The target was tRNA-uridine aminocarboxypropyltransferase from Aliiglaciecola.

Target sequence: MPKRSICERCHYPQNVCVCDAIRPVNVPLKLIVLQHPSEVKHAKNTARLVPLCVKQCEIHVGESAKDFEHIVPTMEDAWLIYPSKTSQPLESTNKKECSPKRLIFIDATWKKAFKLYQLNPWLHTLPSWHFDQVPDNQYHIRKTTLTHSVSTLEAIAYALKLTTEMDSEPLLNVLHRMQSHRQRFTDKR

Starting minibinder sequence: SPHFGMLRTPKRVQKILREKHGYPGITDDEFWEVFMAYLMQEDDNPELMTDEEIAQELIPILRAR

The two are predicted to dock like this:
């Protein structure tokens, strides 16, 4: 298999580079992505796109509490975006009255995200939030046939819309560019 | 990486069980125990299932309790 030239910024092959769609945005909080190791090299992973647009985004790869022990002391004021028995709808927050300094997301399939959540008891002490709605204002064109199956990037963009005044369209634009490249190659077979 | 569905689906499945499948009194604690037991099984990809299909998979677990 011949080696393909990889873009040093976005880490996609040059023929599907997304760099010309990147528009950096500044957000007033940190985004913490706990990424399961199985997602790191997954071709369709969208979490890797977020740091290209948002410098306040950190991706931490791991599964067990030992993998994350170095970041836990900084997470005392974070909000976990993950459903739990005590979680509240993120849509119910008033961003003018209450704003977290950090949002934590789990980038994994459902069962791996649940196992990661169970293996990390420190996550259980954080305020947790779920979504009540599909983000139709940012995603009017359904990209998949499954309405409950949206990417990690789309979840982050929706959460930022609900918790900040930031414009999340730059994130969605980069996603669209990546998807347009994939559509081109998928249509070939 | 389907993420958004997990953020929403558990609450919607609980509602379906209460309204359509004869569990109007299922508590949040009971629901989460059953849903967690379902997630520990290795035989499904819930990311590819509807809310109703997931609810149907929980019924045998509920009955076994």
């Amino acid at each position: 298999m011949p080696k393909r030239s990889i873009c040093e910024r976005c880490h996609y092959p040059q023929n599907v580079c997304v760099c010309d769609a990147i528009r950096p945005v500044n957000v007033p909080l940190k985004l913490i992505v706990l990424q399961h190791p199985s997602e790191v090299k997954h071709a369709k992973n969208t979490a890797r796109l977020v740091p290209l647009c948002v410098k306040q985004c950190e991706i931490h790869v791991g599964e067990s509490a030992k993998d994350f022990e170095h970041i836990v002391p900084t997470m005392e004021d974070a909000w976990l975006i993950y459903p739990s028995k005590t979680s509240q709808p993120l849509e119910s927050t008033n961003k003018k009255e209450c704003s977290p300094k950090r949002l934590i997301f789990i980038d994994a399939t459902w069962k791996k995200a649940f196992k990661l959540y169970q293996l990390n008891p420190w996550l259980h002490t954080l305020p947790s939030w779920h979504f009540d709605q599909v983000p139709d204002n940012q995603y009017h064109i359904r990209k998949t046939t499954l309405t409950h199956s949206v990417s990690t990037l789309e979840a982050i963009a929706y959460a930022l819309k609900l918790t900040t005044e930031m414009d999340s369209e730059p994130l969605l634009n980069v996603l669209h560019r990546m998807q347009s490249h994939r559509q081109r190659f998928t249509d070939k077979r | 990486s389907p993420h958004f569905g997990m953020l929403r689906t558990p609450k919607r499945v609980q509602k379906i069980l209460r309204e359509k499948h004869g569990y109007p009194g299922i508590t949040d604690d009971e629901f989460w125990e059953v849903f967690m037991a379902y997630l520990m099984q290795e035989d499904d990809n819930p990311e590819l299932m509807t809310d109703e299909e997931i609810a149907q998979e929980l019924i045998p677990i509920l009955r076994a309790r």

Every structure and outcome described here was predicted, and none was measured.

For the variant with binder mutations M36→L and T50→L, predicted binding deteriorated sharply, and the starting design was retained. M36, in the binder's second helix, had rested against target F114, while T50, in a binder loop, had only grazed target H148. The variant could not be placed reliably on the target, so its contacts were unknown, and neither leucine could be blamed alone.

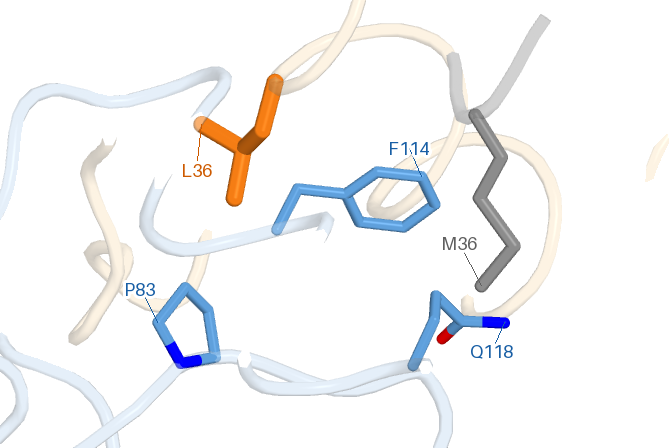
Binder mutation M36→L, overlaid on the earlier pose near target P83, F114 and Q118, with the old side chain gray, the new one orange and the target residues blue. The close-ups each come from a single predicted structure, whose polar contacts are dashed; the discussion ignores those that don't recur across predictions.

F4→W with D29→P left the binder's modelled hold looser than that of the starting design. Binder F4 had nestled among target F131, P135, V150 and Y158, and binder D29 had formed a salt bridge with target K85. No dependable pose emerged. Tryptophan may have been too bulky for that hydrophobic site, or proline, which lacks both the charge and a backbone NH, may have been a poor substitute in the second helix.

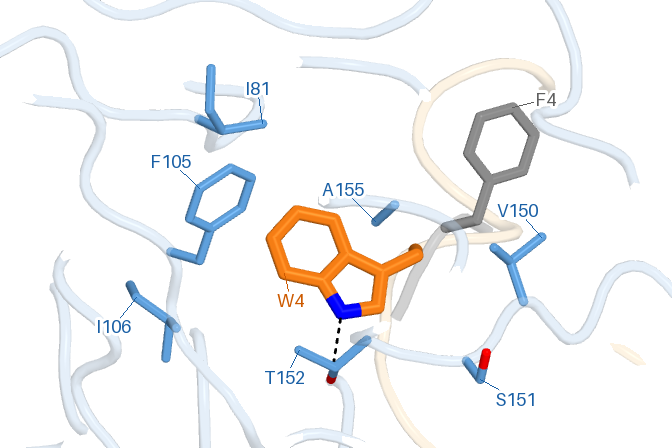
Binder mutation F4→W, with target residues including I81, F105, V150 and A155.

What W32→S and L39→W did together was greatly reduce predicted binding, and both were dropped. Binder W32 had covered the target loop at P83, S84 and K85, and binder L39 had leaned on target F114. Serine plausibly removed a broad packing surface, while tryptophan may have crowded the target helix, but the variant's placement was too uncertain to confirm either idea.

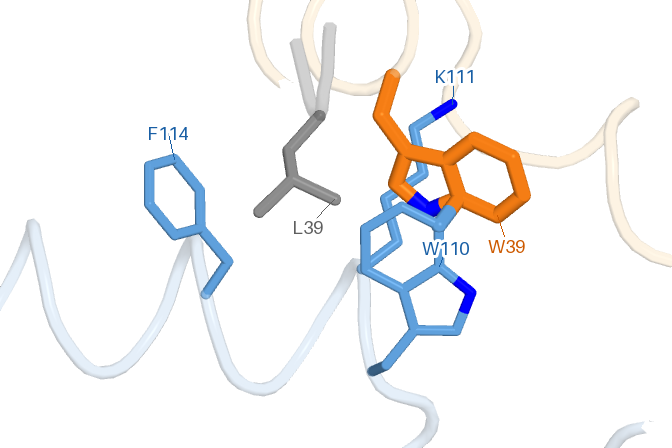
Binder mutation L39→W beside target W110, K111 and F114.

The prediction for M36→E was a large gain in binding, making this the best design so far. Glutamate lay against target F114 just as methionine had. Elsewhere, the backbone of binder Y38 gained a hydrogen bond to target K111, while backbone hydrogen bonds from binder G5 to target H148 and from binder D44 to target K111 disappeared. Glutamate can pack through its methylene groups while leaving its charge in water, but the contacts did not explain so large a gain.

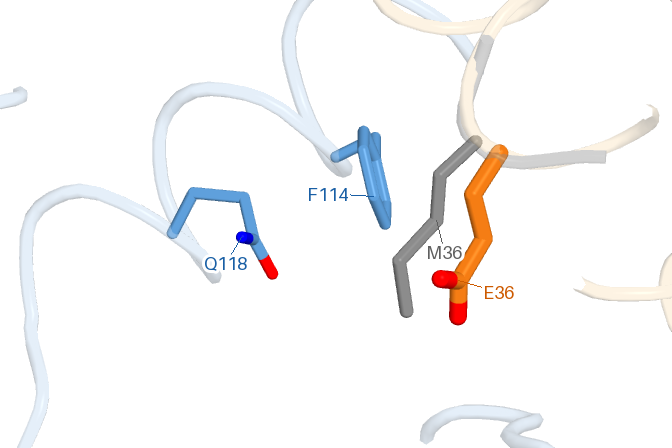
Binder mutation M36→E beside target F114 and Q118.

In computed binding, the variant with S1→N and L39→V was severely impaired relative to the best design so far. Binder residue 1 only brushed the target in either form. Valine, shorter than leucine and less suited to helices, lost the packing against target F114. Target K111 also lost its hydrogen bonds to the backbone of binder Y38 and Q41 and its salt bridge with binder D44. New contacts from binder K11 and M40 apparently did not compensate, though the two mutations' effects could not be separated.

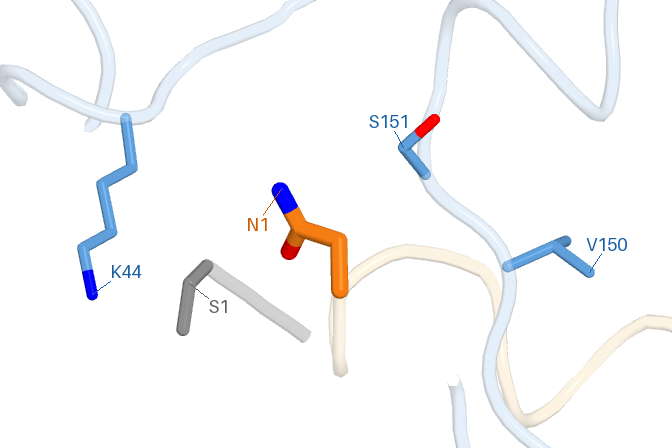
Binder mutation S1→N near target K44, V150 and S151, with the earlier binder overlaid on the new pose.

For the H3→Y variant, predicted binding persisted about unchanged, and the mutation was not adopted. Histidine had touched target I106 and A155. The longer tyrosine lay against target I81, F105, F131 and A155 and hydrogen-bonded to the backbone of I81 and I106. The binder shifted, bringing its S1 and P2 onto the target but breaking the contacts of its D29 with target K85 and its W32 with target S84. These gains and losses may have cancelled.

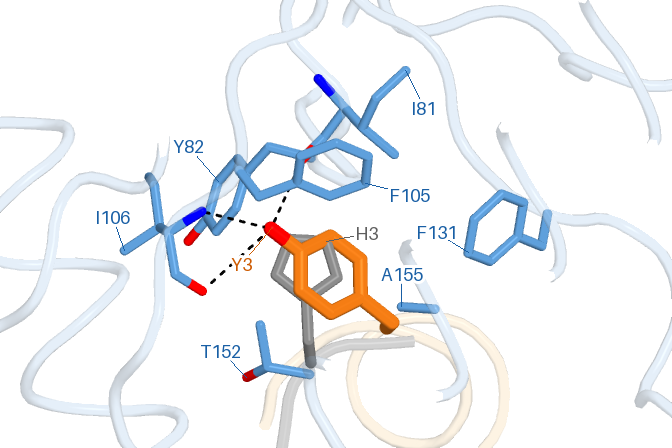
Binder mutation H3→Y among target I81, F105, I106, F131 and A155.

L7→F left the expected hold on the target much as it was, so leucine stayed. In the best design so far, this first-helix residue only skimmed target P83 and H130, whereas phenylalanine settled against target P83, F131 and V150. The fuller hydrophobic contact brought no clear benefit, for reasons the structure did not reveal.

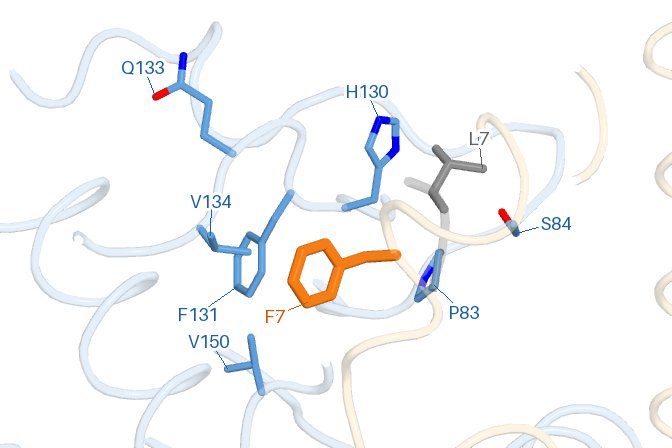
Binder mutation L7→F near target P83, H130, F131 and V150.

What H3→Y and F31→M did as a pair was boost predicted binding, and both joined M36→E in the best design so far. Tyrosine again reached target I81, F105 and F131 and hydrogen-bonded to the backbone of I106, a setting suited to an aromatic ring with a polar tip. Binder S1 gained hydrogen bonds to target W110 and V150, and binder P2 met target Y82, while the same contacts with target S84 and K85 were lost. Binder residue 31 had no lasting target contact in either form. Since tyrosine alone had been neutral, methionine may have helped indirectly, through the binder's own packing.

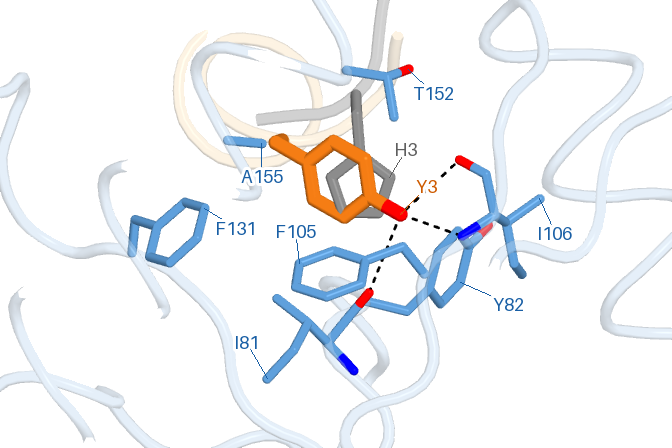
Binder mutation H3→Y, with target I81, Y82, F105, I106 and F131 around it.

The computed result for S1→A with E36→D was a loss of binding, and neither was kept. Alanine preserved the backbone hydrogen bond to target W110 and added contacts with target A108 and S151, but lacked the hydroxyl that had bonded to the backbone of target V150. Aspartate still touched target F114, although it is shorter than glutamate and less favorable in a helix. Either change could have been responsible.

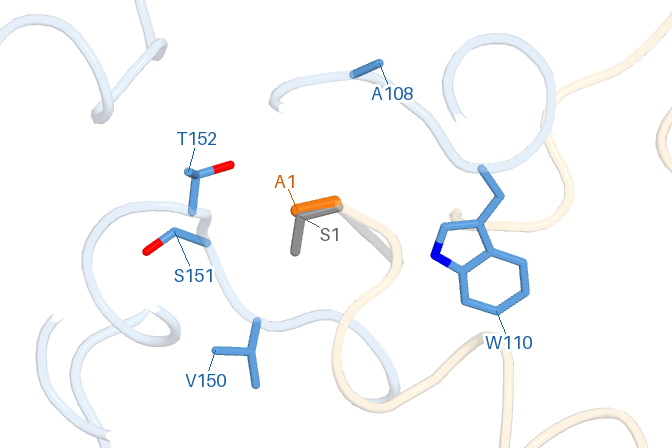
Binder mutation S1→A near target A108, W110, V150 and S151.

Binding-wise, the R18→Q variant was predicted to be essentially unchanged, and it was set aside. Neither side chain made lasting contact with the target from this spot in the first helix, which probably explains why removing the charge mattered little.

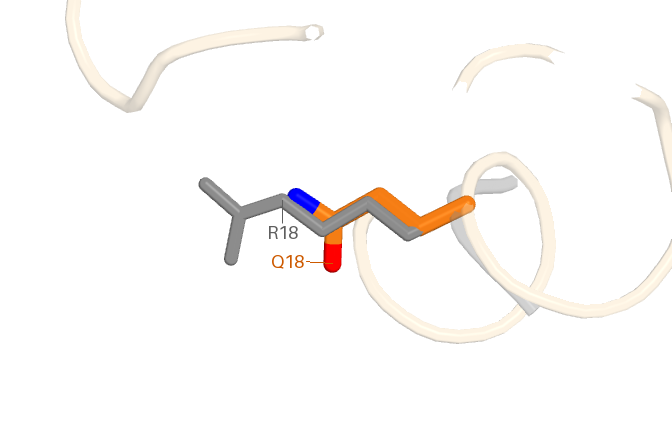
Binder mutation R18→Q, with no target residue near enough to show.

For the variant with P10→M and I26→L, modelled binding improved, and it became the best design so far. Neither position engaged the target steadily before or after. New packing appeared elsewhere, between binder Y3 and target T152, binder W32 and target S84, and binder L39 and target W110. Replacing a proline in the first helix, or reshaping the loop at residue 26, may have seated the binder better, but neither mutation was tested alone.

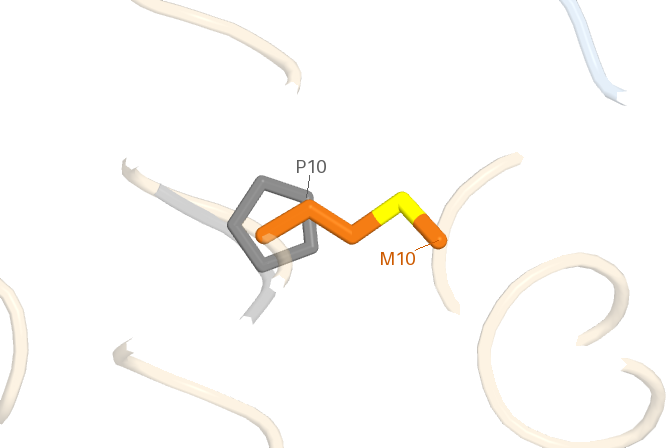
Binder mutation P10→M, with no target residue within drawing range.

E47→L left the predicted hold looser than that of the best design so far. From its binder loop, glutamate had lain against target T109 and W110 and hydrogen-bonded to target S149 and the backbone of W110. Leucine kept only the packing with W110. Its side chain cannot form hydrogen bonds, which likely accounted for the loss.

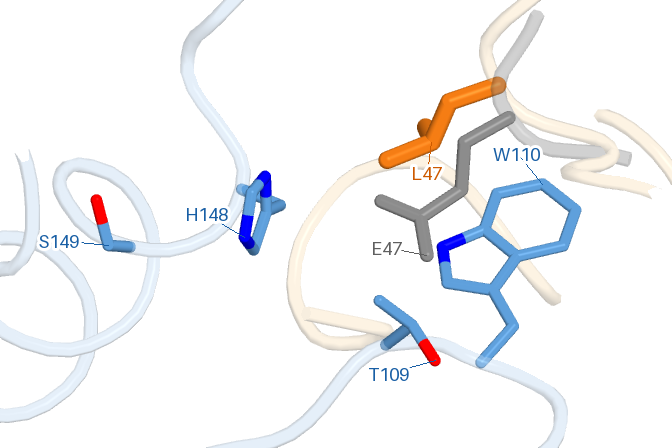
Binder mutation E47→L beside target T109, W110, H148 and S149.

The effect of T9→F was to reduce computed binding, so threonine remained. In the first helix, T9 had rested on target W110, and phenylalanine kept that contact while also reaching target H148. The contacts alone did not explain the decline, though the large ring may have fitted awkwardly there.

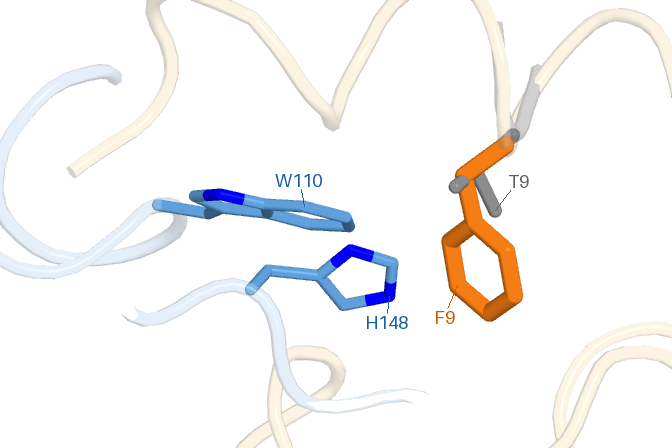
Binder mutation T9→F beside target W110 and H148.

The prediction for E36→A with Q41→L was no real change in binding, and the pair was not carried forward. Alanine still touched target F114, and binder loop residue 41 still bonded to target K111 through its backbone, which needs no particular side chain. Unless the mutations offset each other, this suggested that the earlier gain at position 36 owed more to removing methionine than to adding a charge.

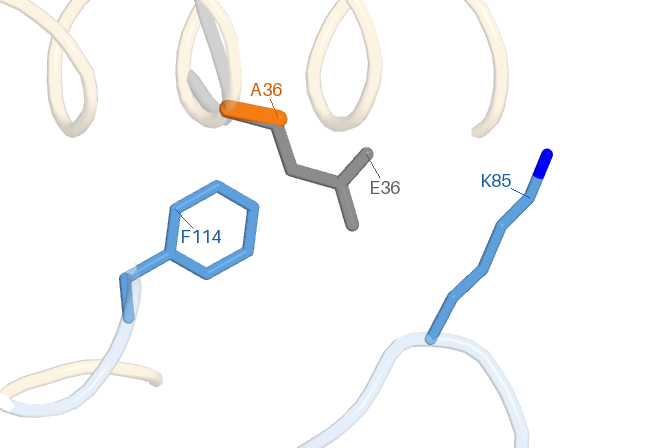
Binder mutation E36→A near target K85 and F114.

In modelled binding, the variant with R12→H and D43→L was about level with the best design so far and did not replace it. Binder residue 12 had no persistent target contact in either form. Binder D43 had only grazed target K111, and L43 bonded to it through the backbone. That gain may have been offset, as binder D44 lost its salt bridge with K111 and binder R8 lost its hydrogen bond to the backbone of target D132.

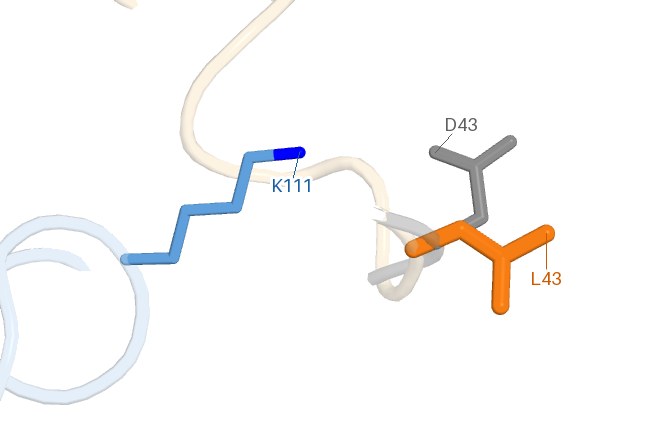
Binder mutation D43→L beside target K111.

The best design overall carried H3→Y, P10→M, I26→L, F31→M and M36→E. It had a confidently modelled interface and was predicted to bind far better than the starting design.

Final sequence: SPYFGMLRTMKRVQKILREKHGYPGLTDDEMWEVFEAYLMQEDDNPELMTDEEIAQELIPILRAR

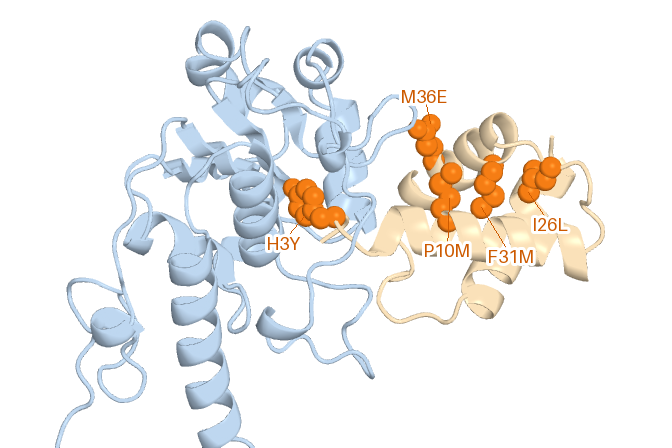
The whole final complex, with the target pale blue, the binder pale orange and the side chains that differ from the start as orange spheres.

Against this target, the predictions favored a binder with two anchoring regions. At its N terminus, tyrosine at position 3 and phenylalanine at 4 occupied the hydrophobic site around target F131 and A155, with the hydroxyls of binder Y3 and S1 bonding to the target backbone. The other region gripped the target helix bearing W110, K111 and F114. It was best served by threonine at binder position 9, leucine at 39, glutamate or possibly alanine at 36, and a hydrogen-bonding glutamate at 47, while binder D44 and nearby backbone groups held target K111. Away from the interface, binder M31 alongside Y3, and M10 together with L26, also appeared to help.

The predictions argued against a bulky ring at binder position 9 and a nonpolar residue at 47. Less certainly, because the mutations came in pairs, they disfavored enlarging binder F4, shrinking W32, replacing S1 or L39, and placing leucine or aspartate at 36. Extra contacts alone did not ensure better predicted binding.